Q: The target is a cupin domain-containing protein: MPIIRLYTGDDGQSHIEELDLESHPELAALQSTTGIVFRRVEPGYFSDWHCAPRRQFVITLEGEVEIGLGDGTVHRFGPGHATLAEDLTGQGHTTRAVGDRPRLTATVPLDG

The starting antibody Fv, numbered sequentially along each chain, is: VH: EVQLVQSGAEVKKPGESLKISCKGSGYTFTDYWIGWVRQMPGKGLEWMGIIHAGESVIRYSPSFQGQVTISADKSITTAYLQWSSLKASDTAMYYCARSIGKYDVFDFGLWGQGTLVTVSS VL: DIVMTQTPLSSPVTLGQPASISCRSSQSLYLSDGGEYLSWLQQRPGQPPRLLIYEASNRASGVPDRFSGSGAGTDFTLKISRVEAEDVGVYYCMQYQNTTPTFGGGTKVEIK

Here is the predicted structure of the unmutated complex.
């Protein structure tokens, strides 16, 4: 599925779970949000270890991202991918814009 | 209506234990983050740590890790800050603060009135 | 730790005139999935802190529009367009980019 959940596990580390609509029907229901923000960063942009600032969707419209986790793995995503970012505590993750093109995202904070 | 009410001022001696409280009311306590902030006399603000009341997820500032214990009792909608052995340097005002929304962590939009702790030999 | 430096330490202002408070961080507070991880707080004499601005420029609920935040990266500004008597107090910036919030040293606003 092109939708993943980035969350904090019991070990204080960020983990990735694939979300599919059949097992996560809440994704197909209307969700309240506070707005939408579009952002662009150049290839090579790097955000060191951080947590999500709030529960939010980050949708990649152009370019590619690498998400680094505490277990040393790196996960690469491109256009059409959405991350439900909810690793609000713990070590968090790293974010690197990769590939040839700027990464264009839509960030949609959930209301709550 | 939505409020955080902290326990009253404390006068203690070095070596004594202390547990101060922050009671949330007017909202669903288990949905929100509660942080603790220290303000030493005449000084600025210092973040000590944070707890999610429902999931009991706790994170401490590195400066306060091992120095205090943060906890919550959801049955009485109360968060706690606790010392096992107070020092004179713990003399300060202590605030609790709640996040703006249930999905926020560090946007502290609601504050308690403060608890003055005085530790003197 | 990210060091937050506020200037000035004290800002005496004539009633009705503008005030401007600066905050500089030791490293960038921008993250591509969250924007600018900076808040402004007000502490009136004898009162707890009050959130004014979050994410550098968003006014918190109930905050008058005479308060505005701006800036990016490492340099941020809080402005009060027309200082009122109730605005007397100490103003703090706070960063939360790395999940370990740190505060500036404070700026005292007073009526001269």
């Amino acid at each position: 599925m092109p939708i993943i959940r980035l969350y904090t596990g019991d070990d204080g580390q960020s983990h990735i779970e694939e979300l599919d609509l059949e097992s996560h029907p809440e994704l197909a229901a209307l969700q309240s949000t506070t707005g939408i923000v579009f952002r662009r960063v150049e290839p090579g942009y790097f955000s060191d270890w951080h947590c999500a600032p709030r529960r939010q969707f980050v949708i990649t419209l152009e370019g590619e991202v690498e998400i680094g986790l505490g277990d040393g793995t790196v996960h690469r995503f491109g256009p059409g991918h959405a991350t439900l970012a909810e690793d609000l505590t713990g070590q968090g993750h790293t974010t690197r814009a990769v590939g040839d093109r700027p990464r264009l995202t839509a960030t949609v904070p959930l209301d709550g | 209506e939505v409020q955080l009410v902290q326990s009253g001022a404390e006068v203690k001696k070095p070596g004594e234990s202390l547990k101060i409280s922050c009671k949330g009311s007017g909202y669903t306590f288990t949905d929100y983050w509660i942080g603790w902030v220290r303000q030493m006399p005449g000084k600025g603000l210092e973040w000590m740590g944070i707890i999610h009341a429902g999931e009991s997820v706790i994170r401490y500032s590195p400066s306060f890790q091992g120095q205090v214990t943060i906890s919550a009792d959801k049955s009485i909608t109360t968060a706690y800050l606790q010392w096992s052995s107070l020092k004179a340097s713990d003399t300060a005002m202590y605030y609790c603060a709640r996040s703006i929304g249930k999905y926020d962590v560090f946007d502290f939009g609601l504050w308690g009135q403060g608890t003055l702790v005085t530790v003197s030999s | 730790d990210i060091v937050m430096t506020q200037t000035p330490l004290s800002s005496p202002v004539t009633l009705g005139q503008p005030a401007s408070i600066s905050c500089r961080s030791s490293q960038s507070l921008y993250l591509s999935d969250g924007g600018e991880y900076l808040s402004w707080l007000q502490q009136r004499p004898g009162q707890p802190p009050r959130l004014l601005i979050y994410e550098a420029s968003n006014r918190a609920s109930g905050v008058p529009d005479r308060f505005s935040g701006s800036g990016a990266g490492t340099d941020f500004t809080l402005k009060i367009s027309r200082v009122e008597a109730e605005d007397v107090g100490v103003y703090y910036c706070m960063q939360y980019q790395n999940t370990t919030p740190t505060f500036g040293g404070g700026t005292k606003v007073e009526i001269k």

A: Every structure and outcome here is a computed view of the interface, not a laboratory measurement.

Q: The first design combines heavy Y103S, light Y30F and light G34S. Heavy Tyr103 lies against the target's Arg55 and Leu110 to Gly112, light Tyr30 meets target Arg39, Val41 and Tyr45, and light Gly34 has a backbone hydrogen bond to Arg39. What happens?

A: The set is predicted to improve binding and is carried forward. Light Ser34 adds packing on target Pro53 and a hydrogen bond to Gln56, light Phe30 keeps the old contacts, and heavy Ser103 retains only Arg55. Nearby, light Asp33 gains a salt bridge to target Arg103, while heavy Asp107 loses one to Arg54. No single substitution can be credited.

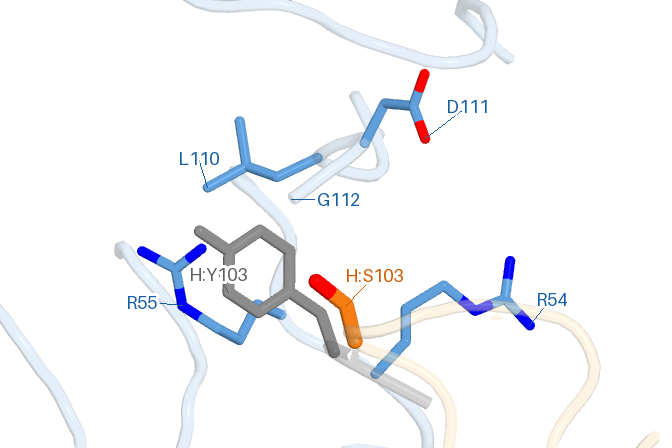
Heavy Y103S, with the old side chain gray, the new one orange, and target residues including Arg55 and Leu110 blue. Throughout, dashed lines are the polar contacts of just the one model drawn; the text follows the consensus of the predictions, so the two can differ.

Q: What about heavy R59Y with light S34D? Heavy Arg59 grazes target Gly90, and light Ser34 contacts Arg39, Pro53 and Gln56.

A: They are predicted to impair binding severely. No reliable bound arrangement emerges, so contacts cannot explain why.

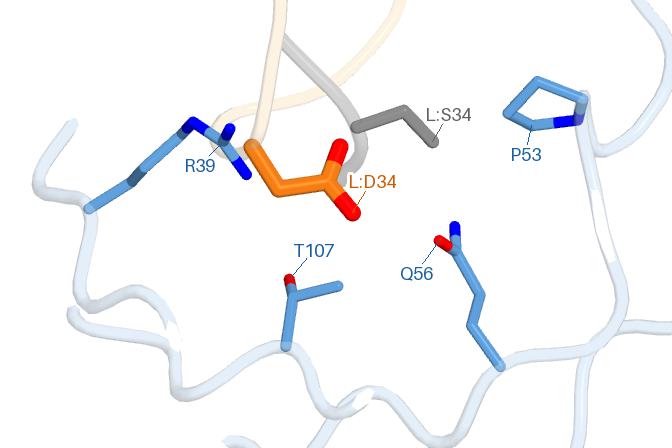
Light S34D overlaid on the earlier design's pose, near target Arg39, Pro53 and Gln56.

Q: And heavy S103N with heavy D107E? The serine holds target Arg55, while the aspartate has no lasting partner.

A: This pair is expected to enhance affinity, and both are kept. Heavy Asn103 adds hydrogen bonds to target Arg55 and the backbone of Leu110 and Gly112, whereas heavy Glu107 only brushes Arg54. The amide's longer reach plausibly helps, though its effect is not isolated.

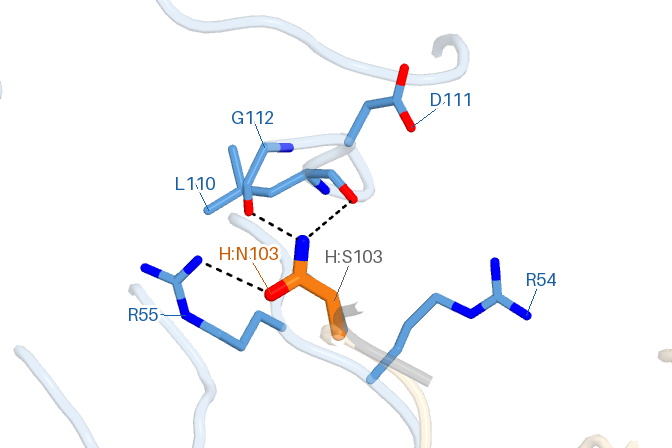
Heavy S103N with target Arg55, Leu110 and Gly112.

Q: Suppose heavy K102N, light D33N and light E55D come together. Heavy Lys102 rests on target Gly112, while light Asp33 and Glu55 form salt bridges with target Arg103 and Arg54, respectively.

A: Predicted binding diminishes sharply, and the antibody cannot be placed with confidence. Neutralizing one acid and shortening the other may undermine both bridges.

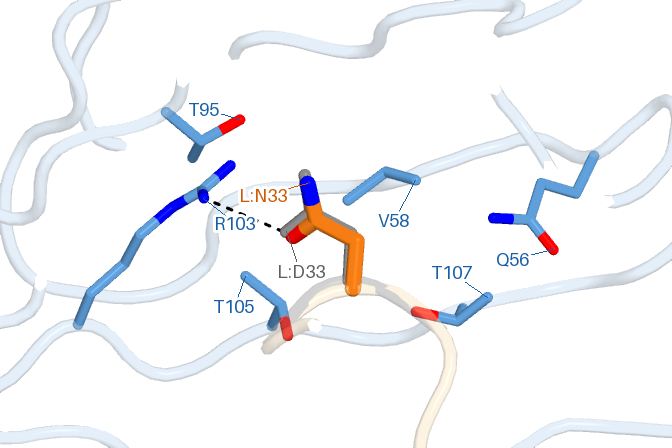
Light D33N with target Val58, Arg103 and Thr107.

Q: What does light E55L do alone, replacing that partner of target Arg54?

A: It is predicted to be damaging. Leucine finds no stable contact, and some hydrogen bonds shift elsewhere. The likely cost is the lost charge pairing with the arginine.

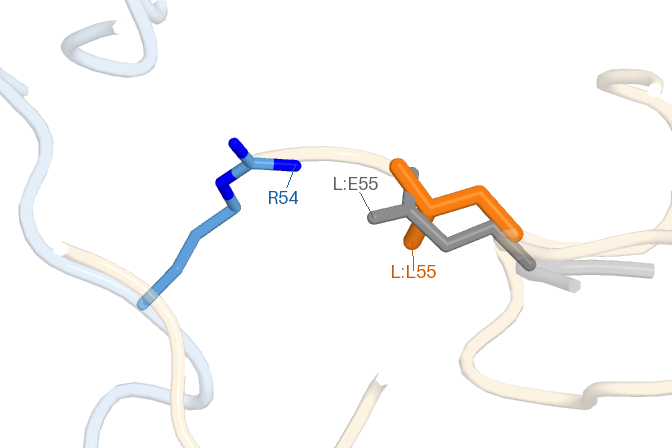
Light E55L beside target Arg54.

Q: How about light D33E? Besides bridging to target Arg103, the aspartate touches Val58 and has a backbone hydrogen bond to Thr107.

A: It is predicted to be tolerated, with no clear change, so aspartate stays. Glutamate preserves those interactions, suggesting that the site accepts either length of acid.

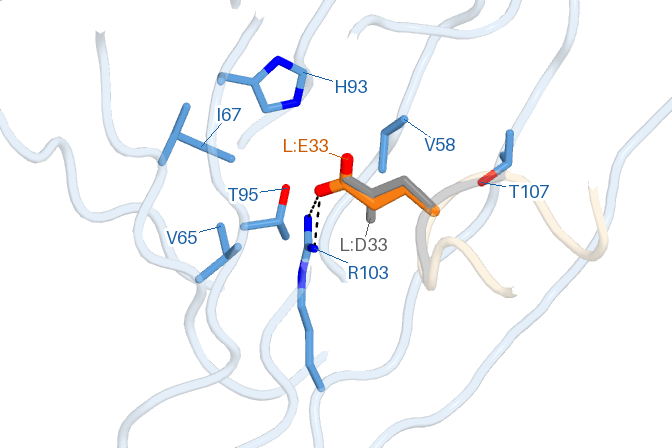
Light D33E with target Val58, Arg103 and Thr107.

Q: Take heavy D104E, light S34R and light Y37V. Heavy Asp104 skims target Pro53 and Arg54, light Ser34 bonds to Arg39 and Gln56, and light Tyr37 leans on Pro53.

A: Together they are expected to reduce affinity. Heavy Glu104 reaches target Arg54, but light Val37 loses hold of Pro53 and light Asp33 loses its salt bridge. Light Arg34 gives up the Gln56 bond and brings positive charge near Arg54, probably an unfavorable pairing.

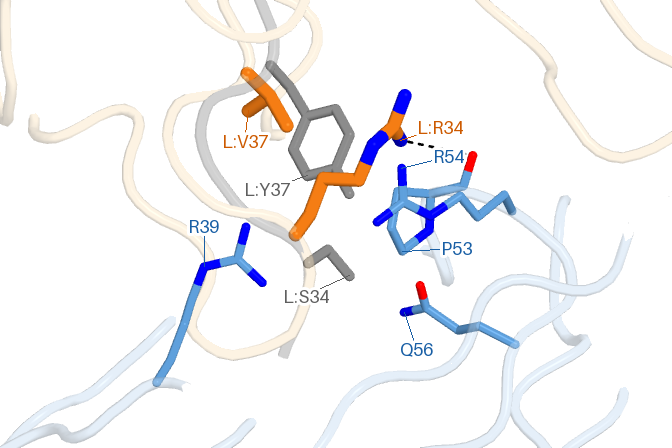
Light S34R and Y37V with target Arg39, Pro53, Arg54 and Gln56.

Q: What of light T99M, where the threonine touches target Cys51?

A: It is predicted to impair binding. Methionine still touches Cys51, and heavy Trp33 gains contact with target Leu88, so the contacts leave this result unexplained.

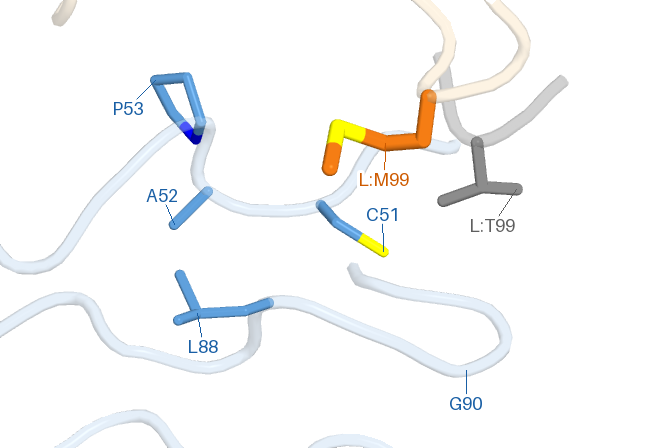
Light T99M near target Cys51 and Leu88.

Q: Consider heavy K102L, heavy N103S and light S34Y. On the target, the lysine meets Gly112, the asparagine bonds to Arg55, Leu110 and Gly112, and the serine contacts Arg39, Pro53 and Gln56.

A: A large loss of affinity is expected, with no dependable model of the complex. Tyrosine might crowd the serine's site, but the cause is uncertain.

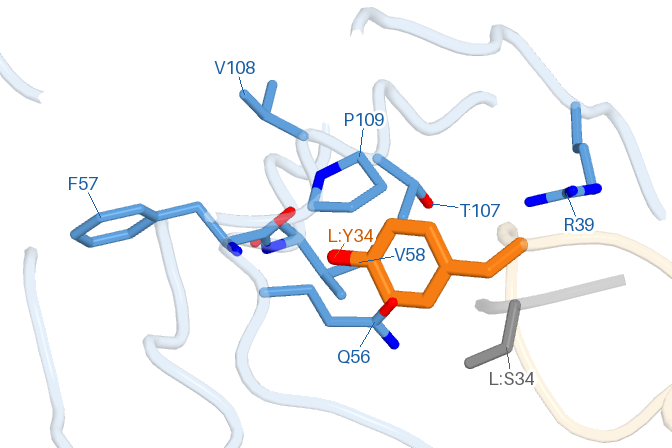
Light S34Y overlaid on the earlier design's pose, near target Arg39, Gln56 and Thr107.

Q: And light D33R, at the aspartate paired with target Arg103?

A: That is predicted to be highly damaging. No convincing complex forms in the model, but repulsion from Arg103 would be consistent with glutamate being accepted where arginine is not.

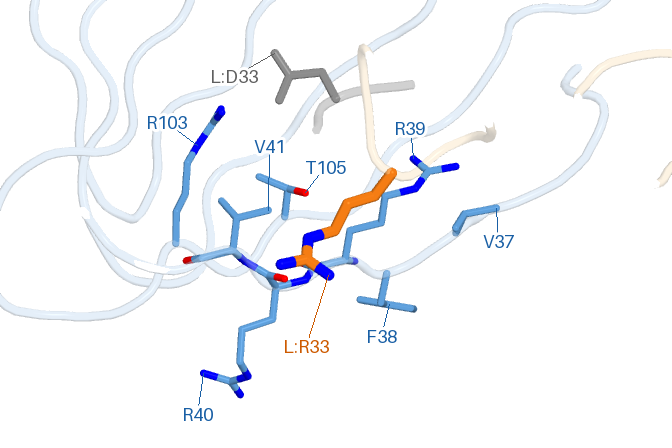
Light D33R overlaid on the earlier design's pose, near target Arg39, Val41 and Arg103.

Q: What follows from light Y37L, where the tyrosine lies against target Pro53?

A: It is predicted to boost binding greatly and joins the best design so far. Leucine keeps the contact, and heavy Val105 gains a backbone-to-backbone hydrogen bond with the same proline. Leucine may let the loops settle closer than tyrosine does, while spanning a gap that the shorter valine could not.

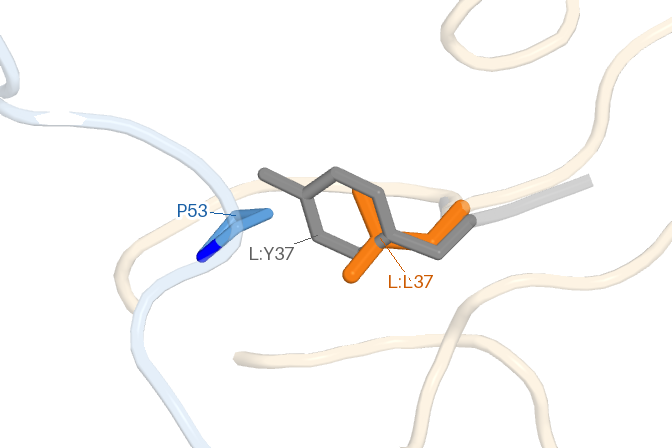
Light Y37L beside target Pro53.

Q: How does light F30L fare? The phenylalanine covers target Arg39, Val41 and Tyr45.

A: Affinity is expected to fall. Leucine holds on to Tyr45 but loses Arg39 and Val41, so this patch seems to need the breadth of an aromatic ring.

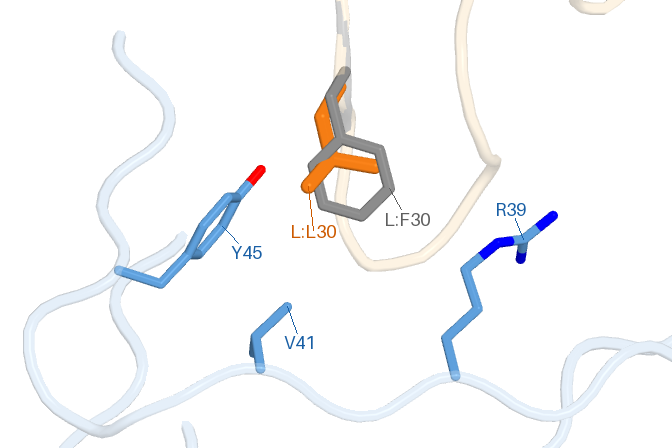
Light F30L with target Arg39, Val41 and Tyr45.

Q: What about heavy N103L with light S34A? The asparagine hydrogen-bonds to target Arg55, Leu110 and Gly112, and the serine to Arg39 and Gln56.

A: The pair is predicted to diminish binding greatly. Heavy Leu103 touches the same residues without the hydrogen bonds, light Ala34 loses Gln56, and heavy Val105 loses its bond to Pro53. Nonpolar contact apparently cannot replace this polar network.

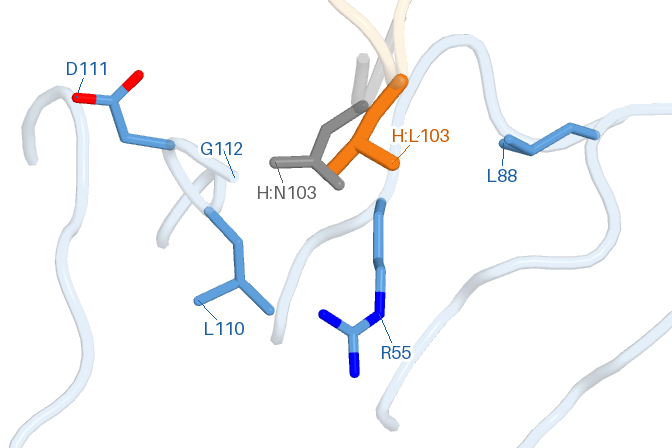
Heavy N103L with target Arg55, Leu110 and Gly112.

Q: Now take heavy N103S, light S32H and light S34Y. Light Ser32 sits against target Val41 and Tyr45, and the other two positions make the bonds just described.

A: The combination is predicted to be very damaging. Heavy Ser103 loses the Gly112 bond. Light His32 reaches target Arg103 and Thr105 but drops a backbone bond to Tyr45, and light Tyr34 trades its Arg39 and Gln56 bonds for contacts around Pro53. The larger residues may displace the light chain's loop.

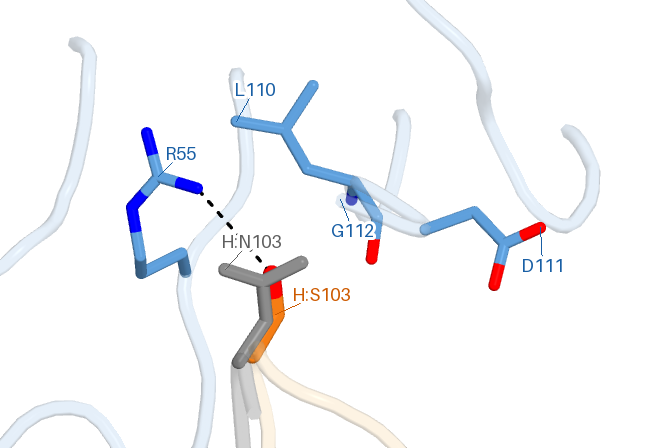
Heavy N103S with target Arg55, Leu110 and Gly112.

Q: And heavy D104P, light L31H and light S34Y? The aspartate lightly contacts target Pro53 and Arg54, the leucine rests on His50, and the serine bonds to Arg39 and Gln56.

A: These are expected to reduce affinity steeply. Light His31 gains a hydrogen bond to target His50 and heavy Pro104 remains marginal, but light Tyr34 loses the serine's bonds and heavy Asn103 loses those to Arg55 and Gly112. Proline may distort the neighboring backbone, though the tyrosine is equally suspect.

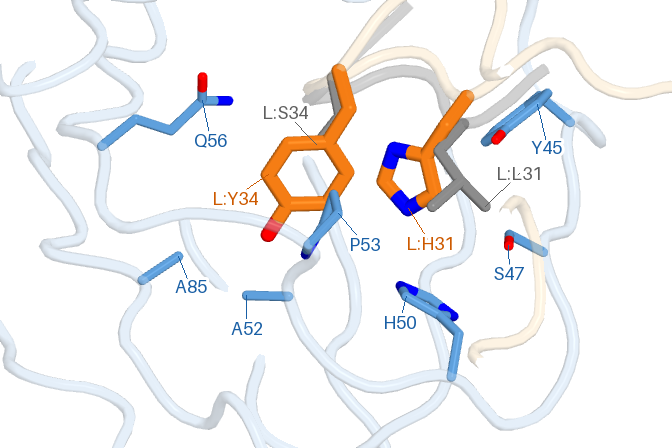
Light S34Y and L31H near target His50, Pro53 and Gln56.

Q: What does light S32W do, at the serine touching target Val41 and Tyr45?

A: It is predicted to impair binding severely. Tryptophan reaches further, to target residues including Phe46, Val65 and Thr95, yet light Phe30 loses its backbone bond to Tyr45 and heavy Asn103 its bond to Gly112. Accommodating the ring probably shifts the antibody.

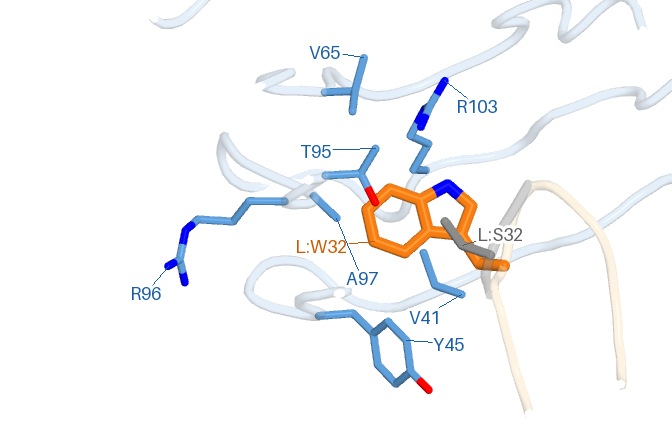
Light S32W with target Val41, Tyr45, Val65 and Thr95.

Q: Which design is best overall?

A: The one carrying heavy Y103N and D107E with light Y30F, G34S and Y37L. It is predicted to bind far better than the start, with a confidently modelled interface: VH: EVQLVQSGAEVKKPGESLKISCKGSGYTFTDYWIGWVRQMPGKGLEWMGIIHAGESVIRYSPSFQGQVTISADKSITTAYLQWSSLKASDTAMYYCARSIGKNDVFEFGLWGQGTLVTVSS VL: DIVMTQTPLSSPVTLGQPASISCRSSQSLFLSDSGELLSWLQQRPGQPPRLLIYEASNRASGVPDRFSGSGAGTDFTLKISRVEAEDVGVYYCMQYQNTTPTFGGGTKVEIK

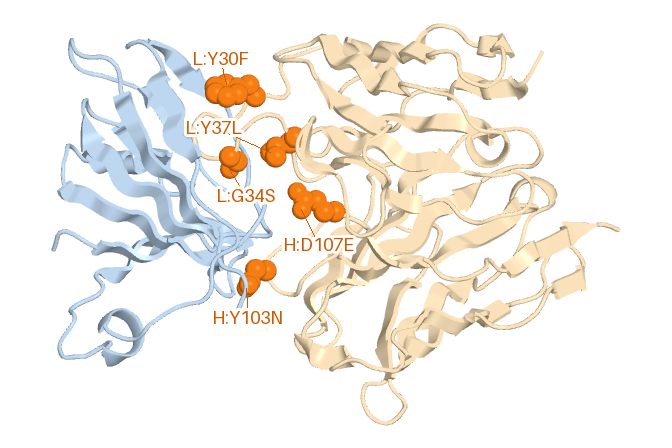
The final complex, with the target pale blue, the binder pale orange and side chains that differ from the start as orange spheres.

Q: So what does this target want from a binder?

A: The predictions favor acids facing its arginines: aspartate or glutamate at light 33 for target Arg103, and light Glu55 for Arg54, which heavy Glu107 also bridges in the final model. They favor an aromatic ring at light 30, over Arg39, Val41 and Tyr45, and leucine at light 37 against Pro53. Hydrogen-bonding asparagine at heavy 103 and serine at light 34 also appear preferred, though only combined substitutions support this.

They argue against removing or reversing the light chain's paired charges and against bulk at light 32 or, probably, light 34. Here, extra contact does not seem to repay lost hydrogen bonds.